# Substitutions in a minibinder against a SnoaL-like domain-containing protein

The target is a SnoaL-like domain-containing protein.

Target sequence: MHPHAQLITDFYSAFQRRDAQAMAACYHPEVEFSDAAFVGLRRREPGAMWLMLCERGKDLEVTFRDVQADDHRGRAHWDANYTFSGTGRKVLNRIDAEFEFRDGKIVRHRDHFDFWTWSRQALGPTGLVLGWTPLLKKKVQSKARKSLDIFMRERGIPQE

Starting binder: DDEFLEELLEFLKEIRDYLNKNPGPSSDELAKEVKEMYTVIKAFLADDDDDDDDDAAFFSAIF

This is the structural model for those sequences.
């Protein structure tokens, strides 16, 4: 198994254990992360996001498969099964992950999922009606950013 | 933008009032969906100026 494929496997195995510290240890200090909800997270922010999500996603179940990597790039598929706390609705989110590496660590991490599918599950009728619009996507991004900023401030995690 | 969402909230109130005046199994089920939509949209309109931790709890688990 390529060392980078082992690194991705270690990341998701830690996620399954809710070990956010072990997840963050897979990241390079200059890591960049993005997905549909959390855009342009850098440095300590991606690790803080995983910590926040592990703590607040009390019934979260993570599965992953199709881990592949070479010297430069990696990919995996993972599923998140959880209850969205805002509505109490069950979500099964299917996510394709892409990775880039530096110095034996993940330096770039991009998750891709269908935002409208997520919003229909998490937000019910609001997601059905508005989830295909940039308006709702931008609102979700704004609220996600705010939640992370508050969480990091409360925990004394530097934004740098 | 927020003005559109506020107009939508007013429209949802009108639908709720109509459904309450015309009860029945189908109207009751639709009223629950309208109420949920109202609640979610109102949460999106809640401004950060209040320093309200309730917003953080609402959006805390987005995977």
């Amino acid at each position: 198994m390529h060392p980078h494929a082992q690194l991705i496997t270690d990341f998701y195995s830690a996620f399954q254990r809710r070990d956010a510290q072990a997840m963050a240890a897979c990241y390079h200090p200059e890591v960049e992360f993005s997905d549909a909800a959390f855009v342009g997270l850098r440095r300590r922010e991606p690790g803080a996001m995983w910590l926040m999500l592990c703590e607040r996603g009390k019934d979260l179940e993570v599965t992953f498969r199709d881990v592949q990597a070479d010297d430069h790039r990696g990919r995996a598929h993972w599923d998140a099964n959880y209850t969205f706390s805002g509505t109490g609705r069950k979500v099964l989110n299917r996510i394709d992950a892409e990775f880039e590496f530096r110095d034996g660590k993940i330096v770039r991490h991009r998750d891709h999922f269908d935002f409208w599918t997520w919003s229909r599950q998490a937000l019910g009728p609001t997601g059905l009606v508005l989830g295909w619009t940039p308006l709702l996507k931008k609102k979700v991004q704004s609220k996600a950013r705010k939640s992370l900023d508050i969480f990091m401030r409360e925990r004394g995690i530097p934004q740098e | 933008d927020d003005e559109f969402l506020e107009e939508l909230l007013e429209f949802l109130k009108e639908i709720r009032d109509y459904l309450n005046k015309n009860p029945g199994p189908s109207s009751d089920e639709l009223a629950k969906e309208v109420k949920e939509m109202y609640t979610v949209i109102k949460a999106f309109l809640a401004d950060d100026d209040d320093d309200d931790d309730d917003d953080a709890a609402f959006f805390s688990a987005i995977f």

All structures and binding outcomes here are computed predictions, not assay results.

## E36R, A43M, F58Y and F59L

The starting binder is the first template, the design that variants are built on and compared with. Its E36 forms a salt bridge with target R89, F58 lies against target F84 and G86, and A43 and F59 reach target K143. With these substitutions, is predicted binding tightened or loosened?

Greatly loosened, by the look of it. No reliable pose emerges. Repulsion between the new arginine and target R89 may contribute.

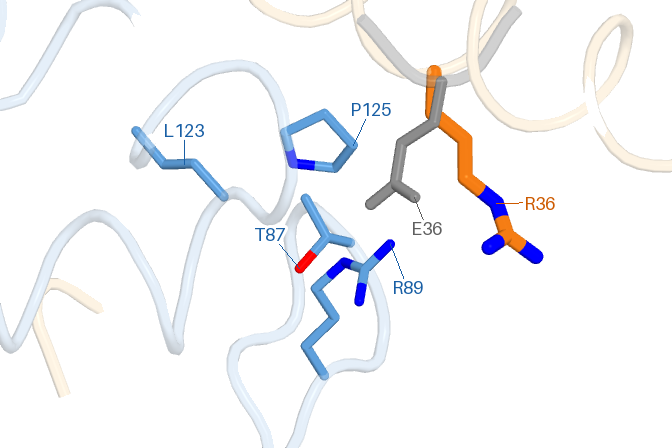
E36R near target T87, R89, L123 and P125, with the old side chain gray, the new one orange and target residues blue. Here and below, any dashes link polar atoms that lie close in one sampled model; some don't hold up in repeat predictions, and the text doesn't count them.

## F4V, F44Q, D48Q and A56Y

Binder F4 touches target L135, F44 covers target L123, L136 and V140, D48 pairs with target K143, and A56 grazes target R56. Is the modelled interaction likely to be reinforced by these substitutions?

No, likely badly undermined. The binder cannot be placed with confidence, perhaps because it gives up both nonpolar surface and a charge.

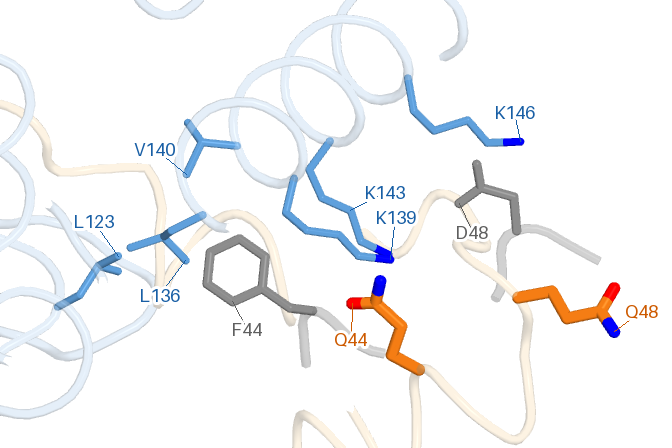
F44Q and D48Q, laid onto the template's pose, near target L136, V140, K143 and K146.

## F44L, S60G and F63G

Binder F44 covers the target's L136 patch, S60 hydrogen-bonds to target S85, and F63 occupies a pocket lined by target F15, L53, L60, A80 and Y82. Is this variant predicted to bind more strongly than the template, or more weakly?

Neither; it is expected to bind equivalently, so the template stays. L44 contacts target K139 and K143, while both glycines only skim the surface. Neither aromatic ring appears essential.

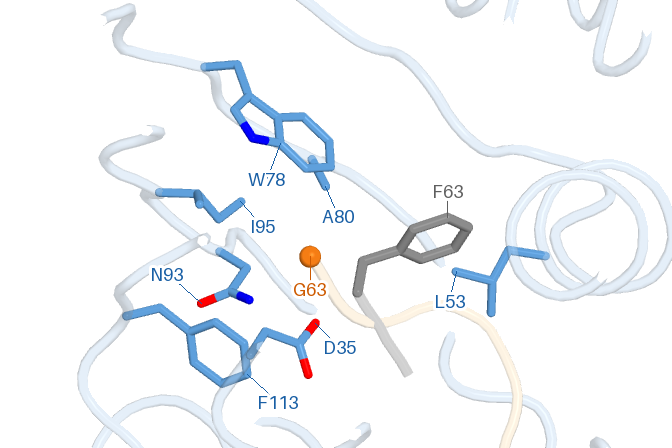
F63G among target L53, W78, A80 and N93.

## L8F, F44M, F59I and F63L

Binder L8 grazes target L130, F44 and F59 both touch target K143, and F63 fills the pocket. Do these substitutions make the binder stickier in the prediction?

No, about equally sticky, and none is kept. F8 rests on target L130, M44 on L136 and I59 on F84, while L63 retains most pocket contacts. These sites seem to accept some nonpolar exchanges.

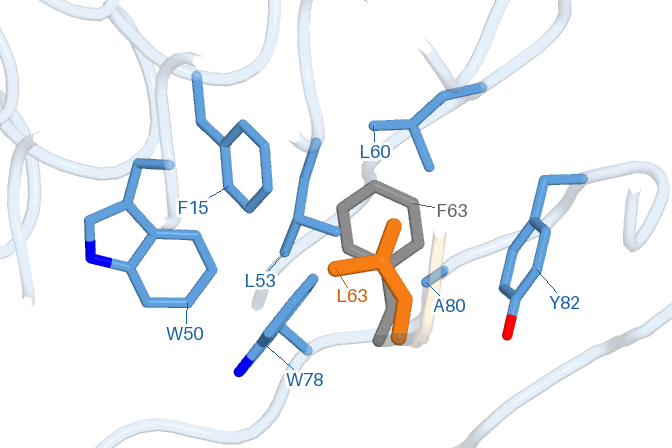
F63L among target F15, L53, L60 and Y82.

## D2Q, D53K and I62Y

Binder D2 pairs with target K139, D53 sits near the like-charged target E154, and I62 touches target A37 and W118. Do these substitutions weaken or strengthen the predicted grip?

They weaken it, leaving no dependable pose. A lost salt bridge or a crowded tyrosine could outweigh any relief of repulsion.

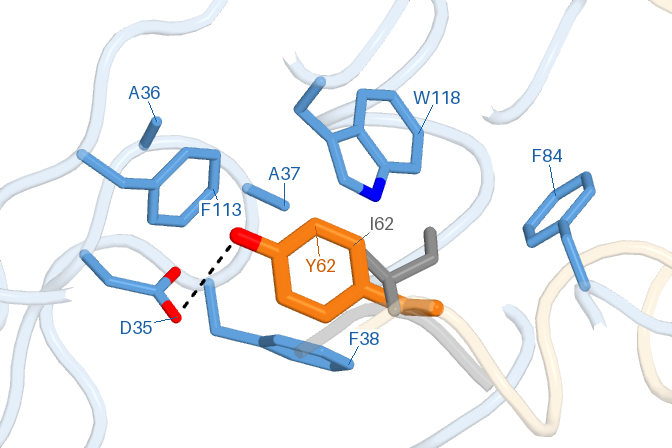
I62Y near target A37, F38, F84 and W118.

## S60G, A61T and F63V

In the binder's tail, S60 bonds to target S85, while A61 and F63 both contact target Y82. Is predicted binding tightened or loosened?

Tightened, by the look of it, and this variant becomes the template. G60 and T61 both hydrogen-bond to target S85. V63 meets target W78 and adds a backbone bond to W118. Elsewhere, binder D55 gains a salt bridge with target K146. Together, the substitutions may seat the tail better for hydrogen bonding.

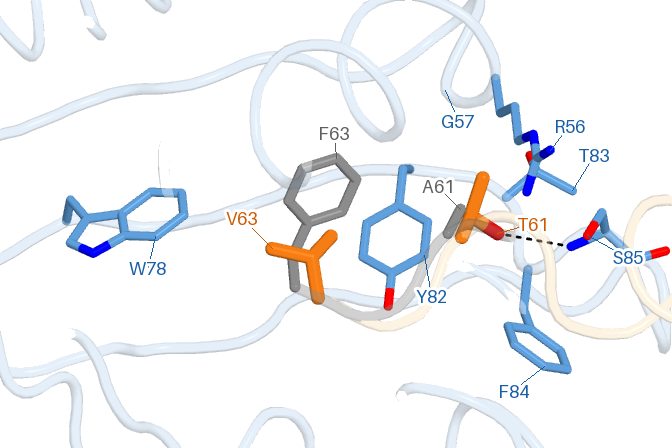
F63V and A61T near target R56, W78, Y82 and S85.

## D2Y, F44H and A56N

Binder D2 pairs with target K139, F44 covers the target's L136 patch, and A56 brushes target R56. Is the computed interaction likely to be reinforced?

No, likely severely undermined, with no trustworthy pose. Tyrosine cannot keep the salt bridge, and histidine may be too polar for the patch.

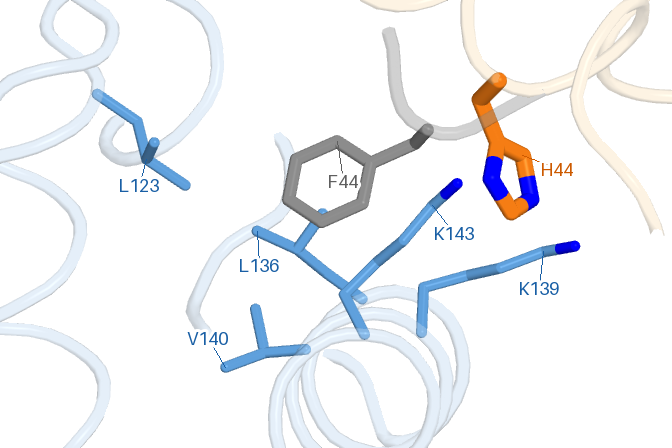
F44H, laid onto the template's pose, near target L123, L136 and V140.

## D2Y, I62F and V63Q

Binder D2 pairs with target K139, I62 touches target W118, V140 and A144, and V63 sits in the pocket. Which better describes this variant's prediction: a stronger binder than the template, or a weaker one?

A much weaker one, whose placement is uncertain. Possible causes include the lost charge, a bulky ring at 62 and an amide in a largely nonpolar pocket.

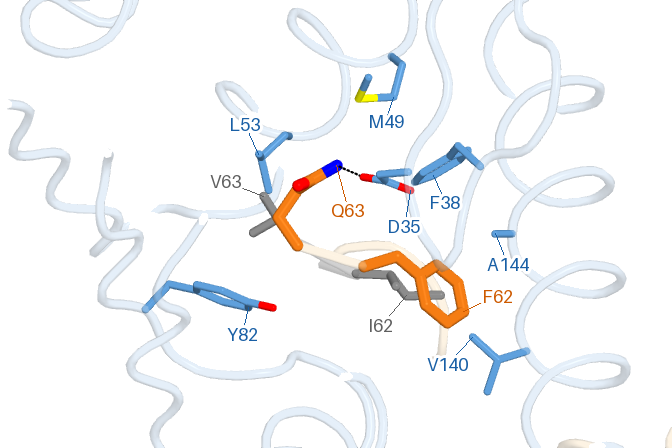
V63Q and I62F near target F38, L53, Y82 and V140.

## M37F, F44L and D55V

In the binder's second helix, M37 lies on target P125, T126 and V129, and F44 on the L136 patch. In its third, D55 pairs with target K143 and K146. Do these substitutions make the modelled binder stickier?

Yes, stickier, and all three carry forward. F37 keeps its partners and adds a backbone bond to target T126. L44 touches target L136 and bonds through its backbone to K139 and K143. V55 lies against target K146 and S147. The new bonds and packing may more than repay the lost salt bridges.

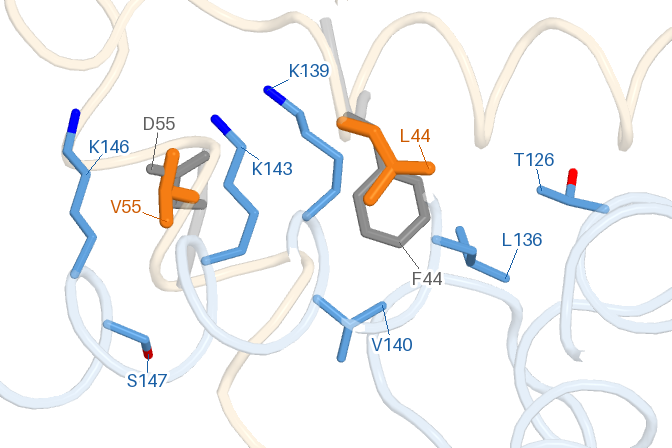
F44L and D55V near target L136, K139, K143 and K146.

## E36D, F37L and A57H

Binder E36 pairs with target R89 and leans on both it and P125. F37 reaches target P125, T126 and V129, and A57's backbone bonds to target S85. Is predicted binding tightened or loosened?

Loosened, by the look of it. The salt bridge and the S85 bond survive, but D36 loses its packing and L37 no longer reaches target V129. The shorter side chains probably cover this surface less well.

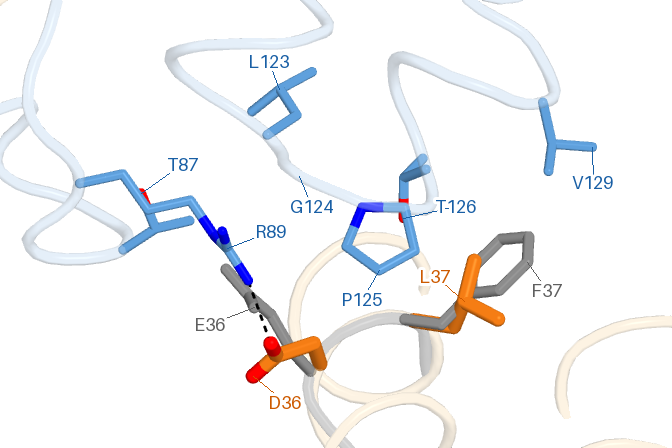
E36D and F37L near target R89, P125, T126 and V129.

## D1R, L8W and T61H

Binder D1 touches target L135, L8 grazes target L130, and T61 hydrogen-bonds to target Y82 and S85. Is the modelled interaction likely to be reinforced?

No, likely heavily undermined. W8 gains contact with target V129 and L130, but R1 scarcely meets L135. H61 makes new contacts yet loses the backbone bond to target Y82, and binder D52 loses its salt bridge to target K146. The larger histidine may shift the tail.

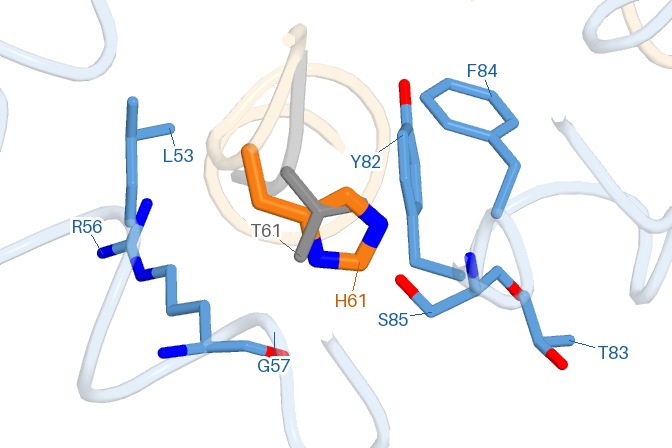
T61H near target R56, Y82, F84 and S85.

## E3S, S27N, A46I and I62V

Binder E3 and S27 have no lasting target contact, A46's backbone bonds to target K143, and I62 touches target F38, F84, W118 and A144. Is this variant predicted to be a stronger binder or a weaker one?

A stronger binder, and it becomes the template. S3 and N27 stay off the interface, I46 keeps the backbone bond, and V62 keeps every partner but F38. The contacts do not explain the gain.

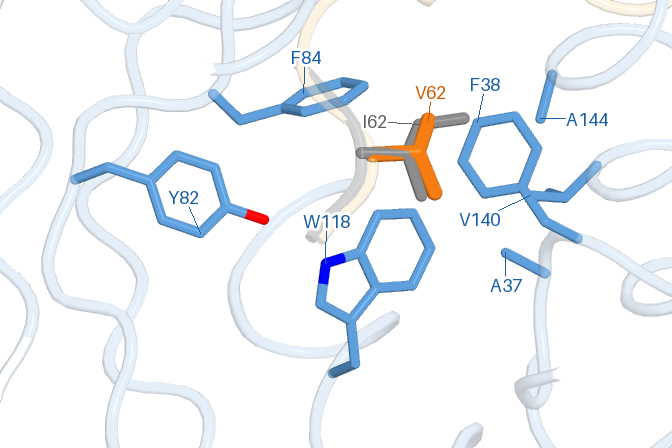
I62V near target F38, F84, W118 and A144.

## D52Q, A57V and V62I

Binder D52 pairs with target K146 and R153, A57 bonds to target S85, and V62 touches target F84 and W118. Do these substitutions make the binder stickier in the prediction?

No, about equally sticky, so the template stands. Q52 hydrogen-bonds to target R153, V57 keeps the backbone bond, and I62 trades target F84 for F38. Position 62 seems to accept either beta-branched hydrocarbon side chain.

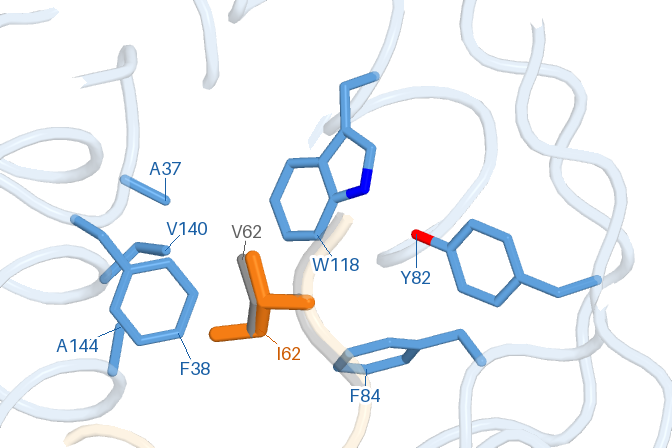
V62I near target F38, F84, W118 and A144.

## A43V, D47P and D50E

Binder A43 grazes target K143, while D47 and D50, in the acidic loop that follows, have no stable partners. Do these substitutions weaken or strengthen the predicted grip?

They strengthen it, and are carried forward. The new residues hardly meet the target, but binder D48 gains a hydrogen bond to target S142, and D51 takes over from D52 at target K146 and I150. Proline restricts the backbone, so a repositioned loop is one plausible reason.

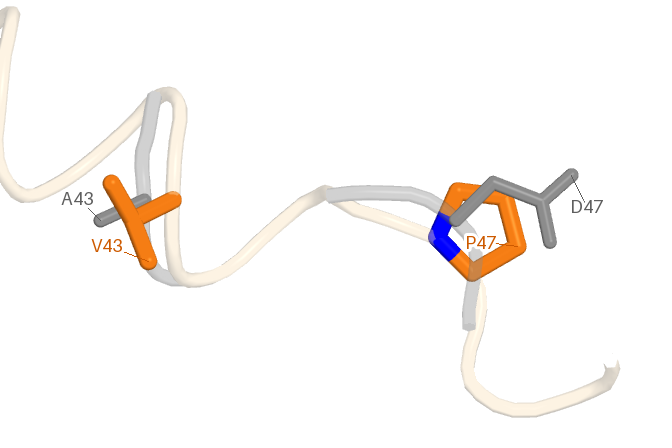
A43V and D47P, with no target residue close enough to draw.

## V34A, D52S and A57K

Binder V34 has no regular target partner, D52 now only brushes target I150, and A57 bonds to target S85. Is predicted binding tightened or loosened?

Seemingly neither, and the template is retained. These contacts are unchanged, probably because the S85 bond uses the binder's backbone and the other two positions contribute little.

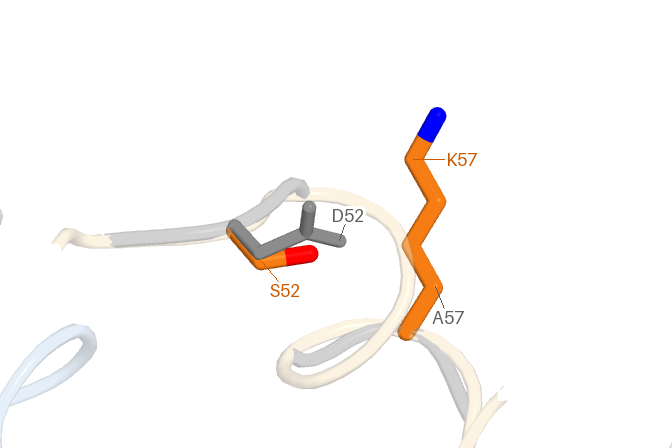
A57K and D52S, with no target residue near enough to show.

## E33D, F37M, A57K and V63I

Binder E33 pairs with target R89, F37 covers target P125, T126 and V129, A57 bonds to target S85, and V63 occupies the pocket. Is the computed interaction likely to be reinforced?

No, likely left as is, and nothing is adopted. D33 exchanges its salt bridge for contact with target P125, M37 loses target V129, and I63 gains target L60. Gains and losses may cancel.

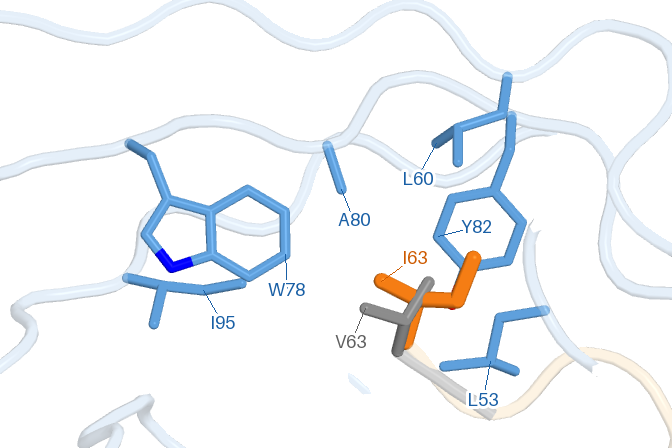
V63I among target L53, L60, W78 and Y82.

## F4L, D48N and V62L

Binder F4 touches target L135, D48 engages target S142, K143 and K146, and V62 meets target F38 and W118. Should we expect a stronger binder than the template, or a weaker one?

A far weaker one is predicted. L62 touches more target residues, but L4 and N48 hold no steady contacts, and binder D2 and L5 let go of target K139. Disengagement of the first helix and the acidic loop is a likely factor.

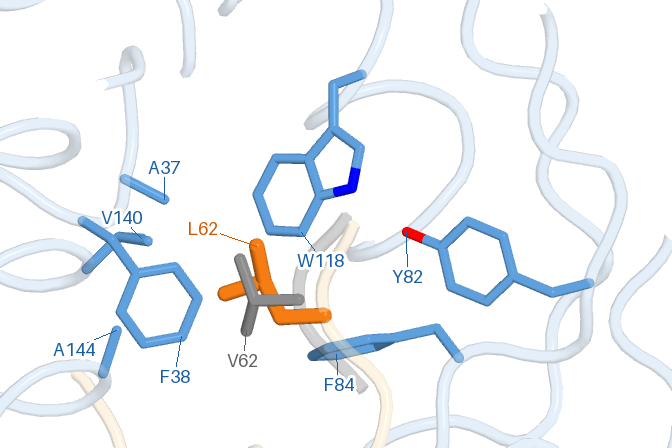
V62L near target A37, F38, F84 and W118.

## L5E, A57L and F59L

Binder L5 rests on target L135 and K139, A57 bonds to target S85, and F59 spans target F84, V140 and K143. Do these substitutions make the modelled binder stickier?

No, much less sticky. L57 keeps its bond, but E5 loses target K139, and L59 loses target V140 and a backbone bond to S147. A charge beside target L135 and thinner packing at 59 may both cost.

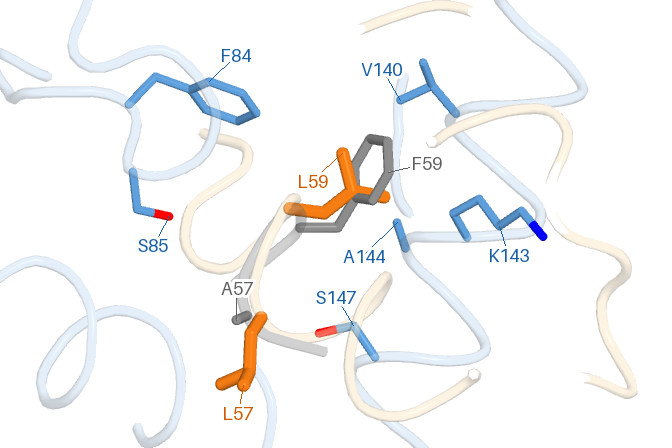
F59L and A57L near target F84, S85, V140 and K143.

## F37T, L44Y and V63M

Binder F37 covers target P125, T126 and V129, L44 contacts target K139 and K143, and V63 sits in the pocket. Do these substitutions weaken or strengthen the predicted grip?

They weaken it sharply. T37 keeps only target T126, Y44 loses target K139, and M63 reaches target L60 but drops the bond to W118. Binder F4 and L5 also lose contacts, suggesting that the helices sit less snugly.

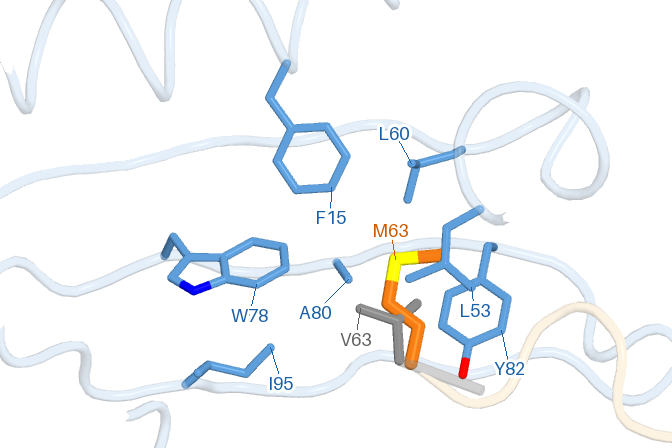
V63M among target L53, L60, W78 and Y82.

## The final design and what the target wants

The best design is the template left by A43V, D47P and D50E. It also carries E3S, S27N, M37F, F44L, A46I, D55V, S60G, A61T, I62V and F63V. It is predicted to bind far better than the start, with a confidently modelled interface.

Final binder: DDSFLEELLEFLKEIRDYLNKNPGPSNDELAKEVKEFYTVIKVLLIPDDEDDDDVAAFFGTVV

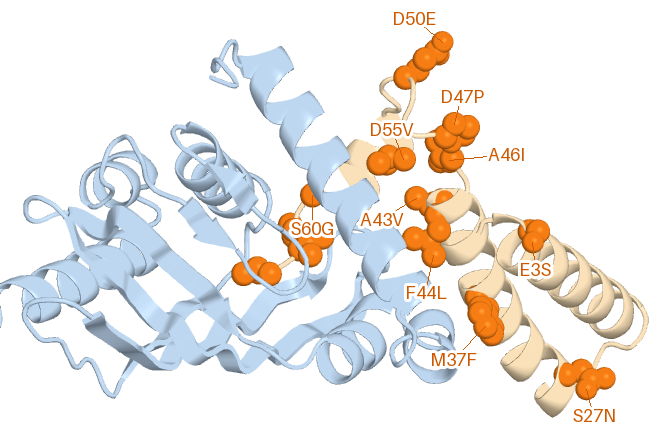
The final complex, with the target pale blue, the binder pale orange and side chains that differ from the start as orange spheres.

Substitutions always come in groups here, so preferences at single positions are inferences. In the binder's tail, the predictions favor phenylalanines at 58 and 59 against target F84, with G60 and T61 bonding to target S85. They favor valine or isoleucine at 62 beside target W118, and a compact aliphatic residue at 63 in the pocket. Position 57 bonds through its backbone and tolerates varied side chains.

Along the binder's helices, they favor nonpolar F4 and L5 on target L135, phenylalanine or methionine at 37 over target P125 and T126, and a nonpolar residue such as leucine at 44. Acidic residues suit the target's basic ones: binder D2 meets K139, E36 meets R89, D48 meets K143, and D51 meets K146 and R153.

The predictions argue against removing the acid at binder positions 2 or 48, shortening or reversing it at 36, shrinking F4 or charging position 5. Other choices seen only in variants with weaker predicted binding are leucine or threonine at 37, polar groups at 44, leucine at 59, histidine at 61, aromatics or leucine at 62, and glutamine or methionine at 63.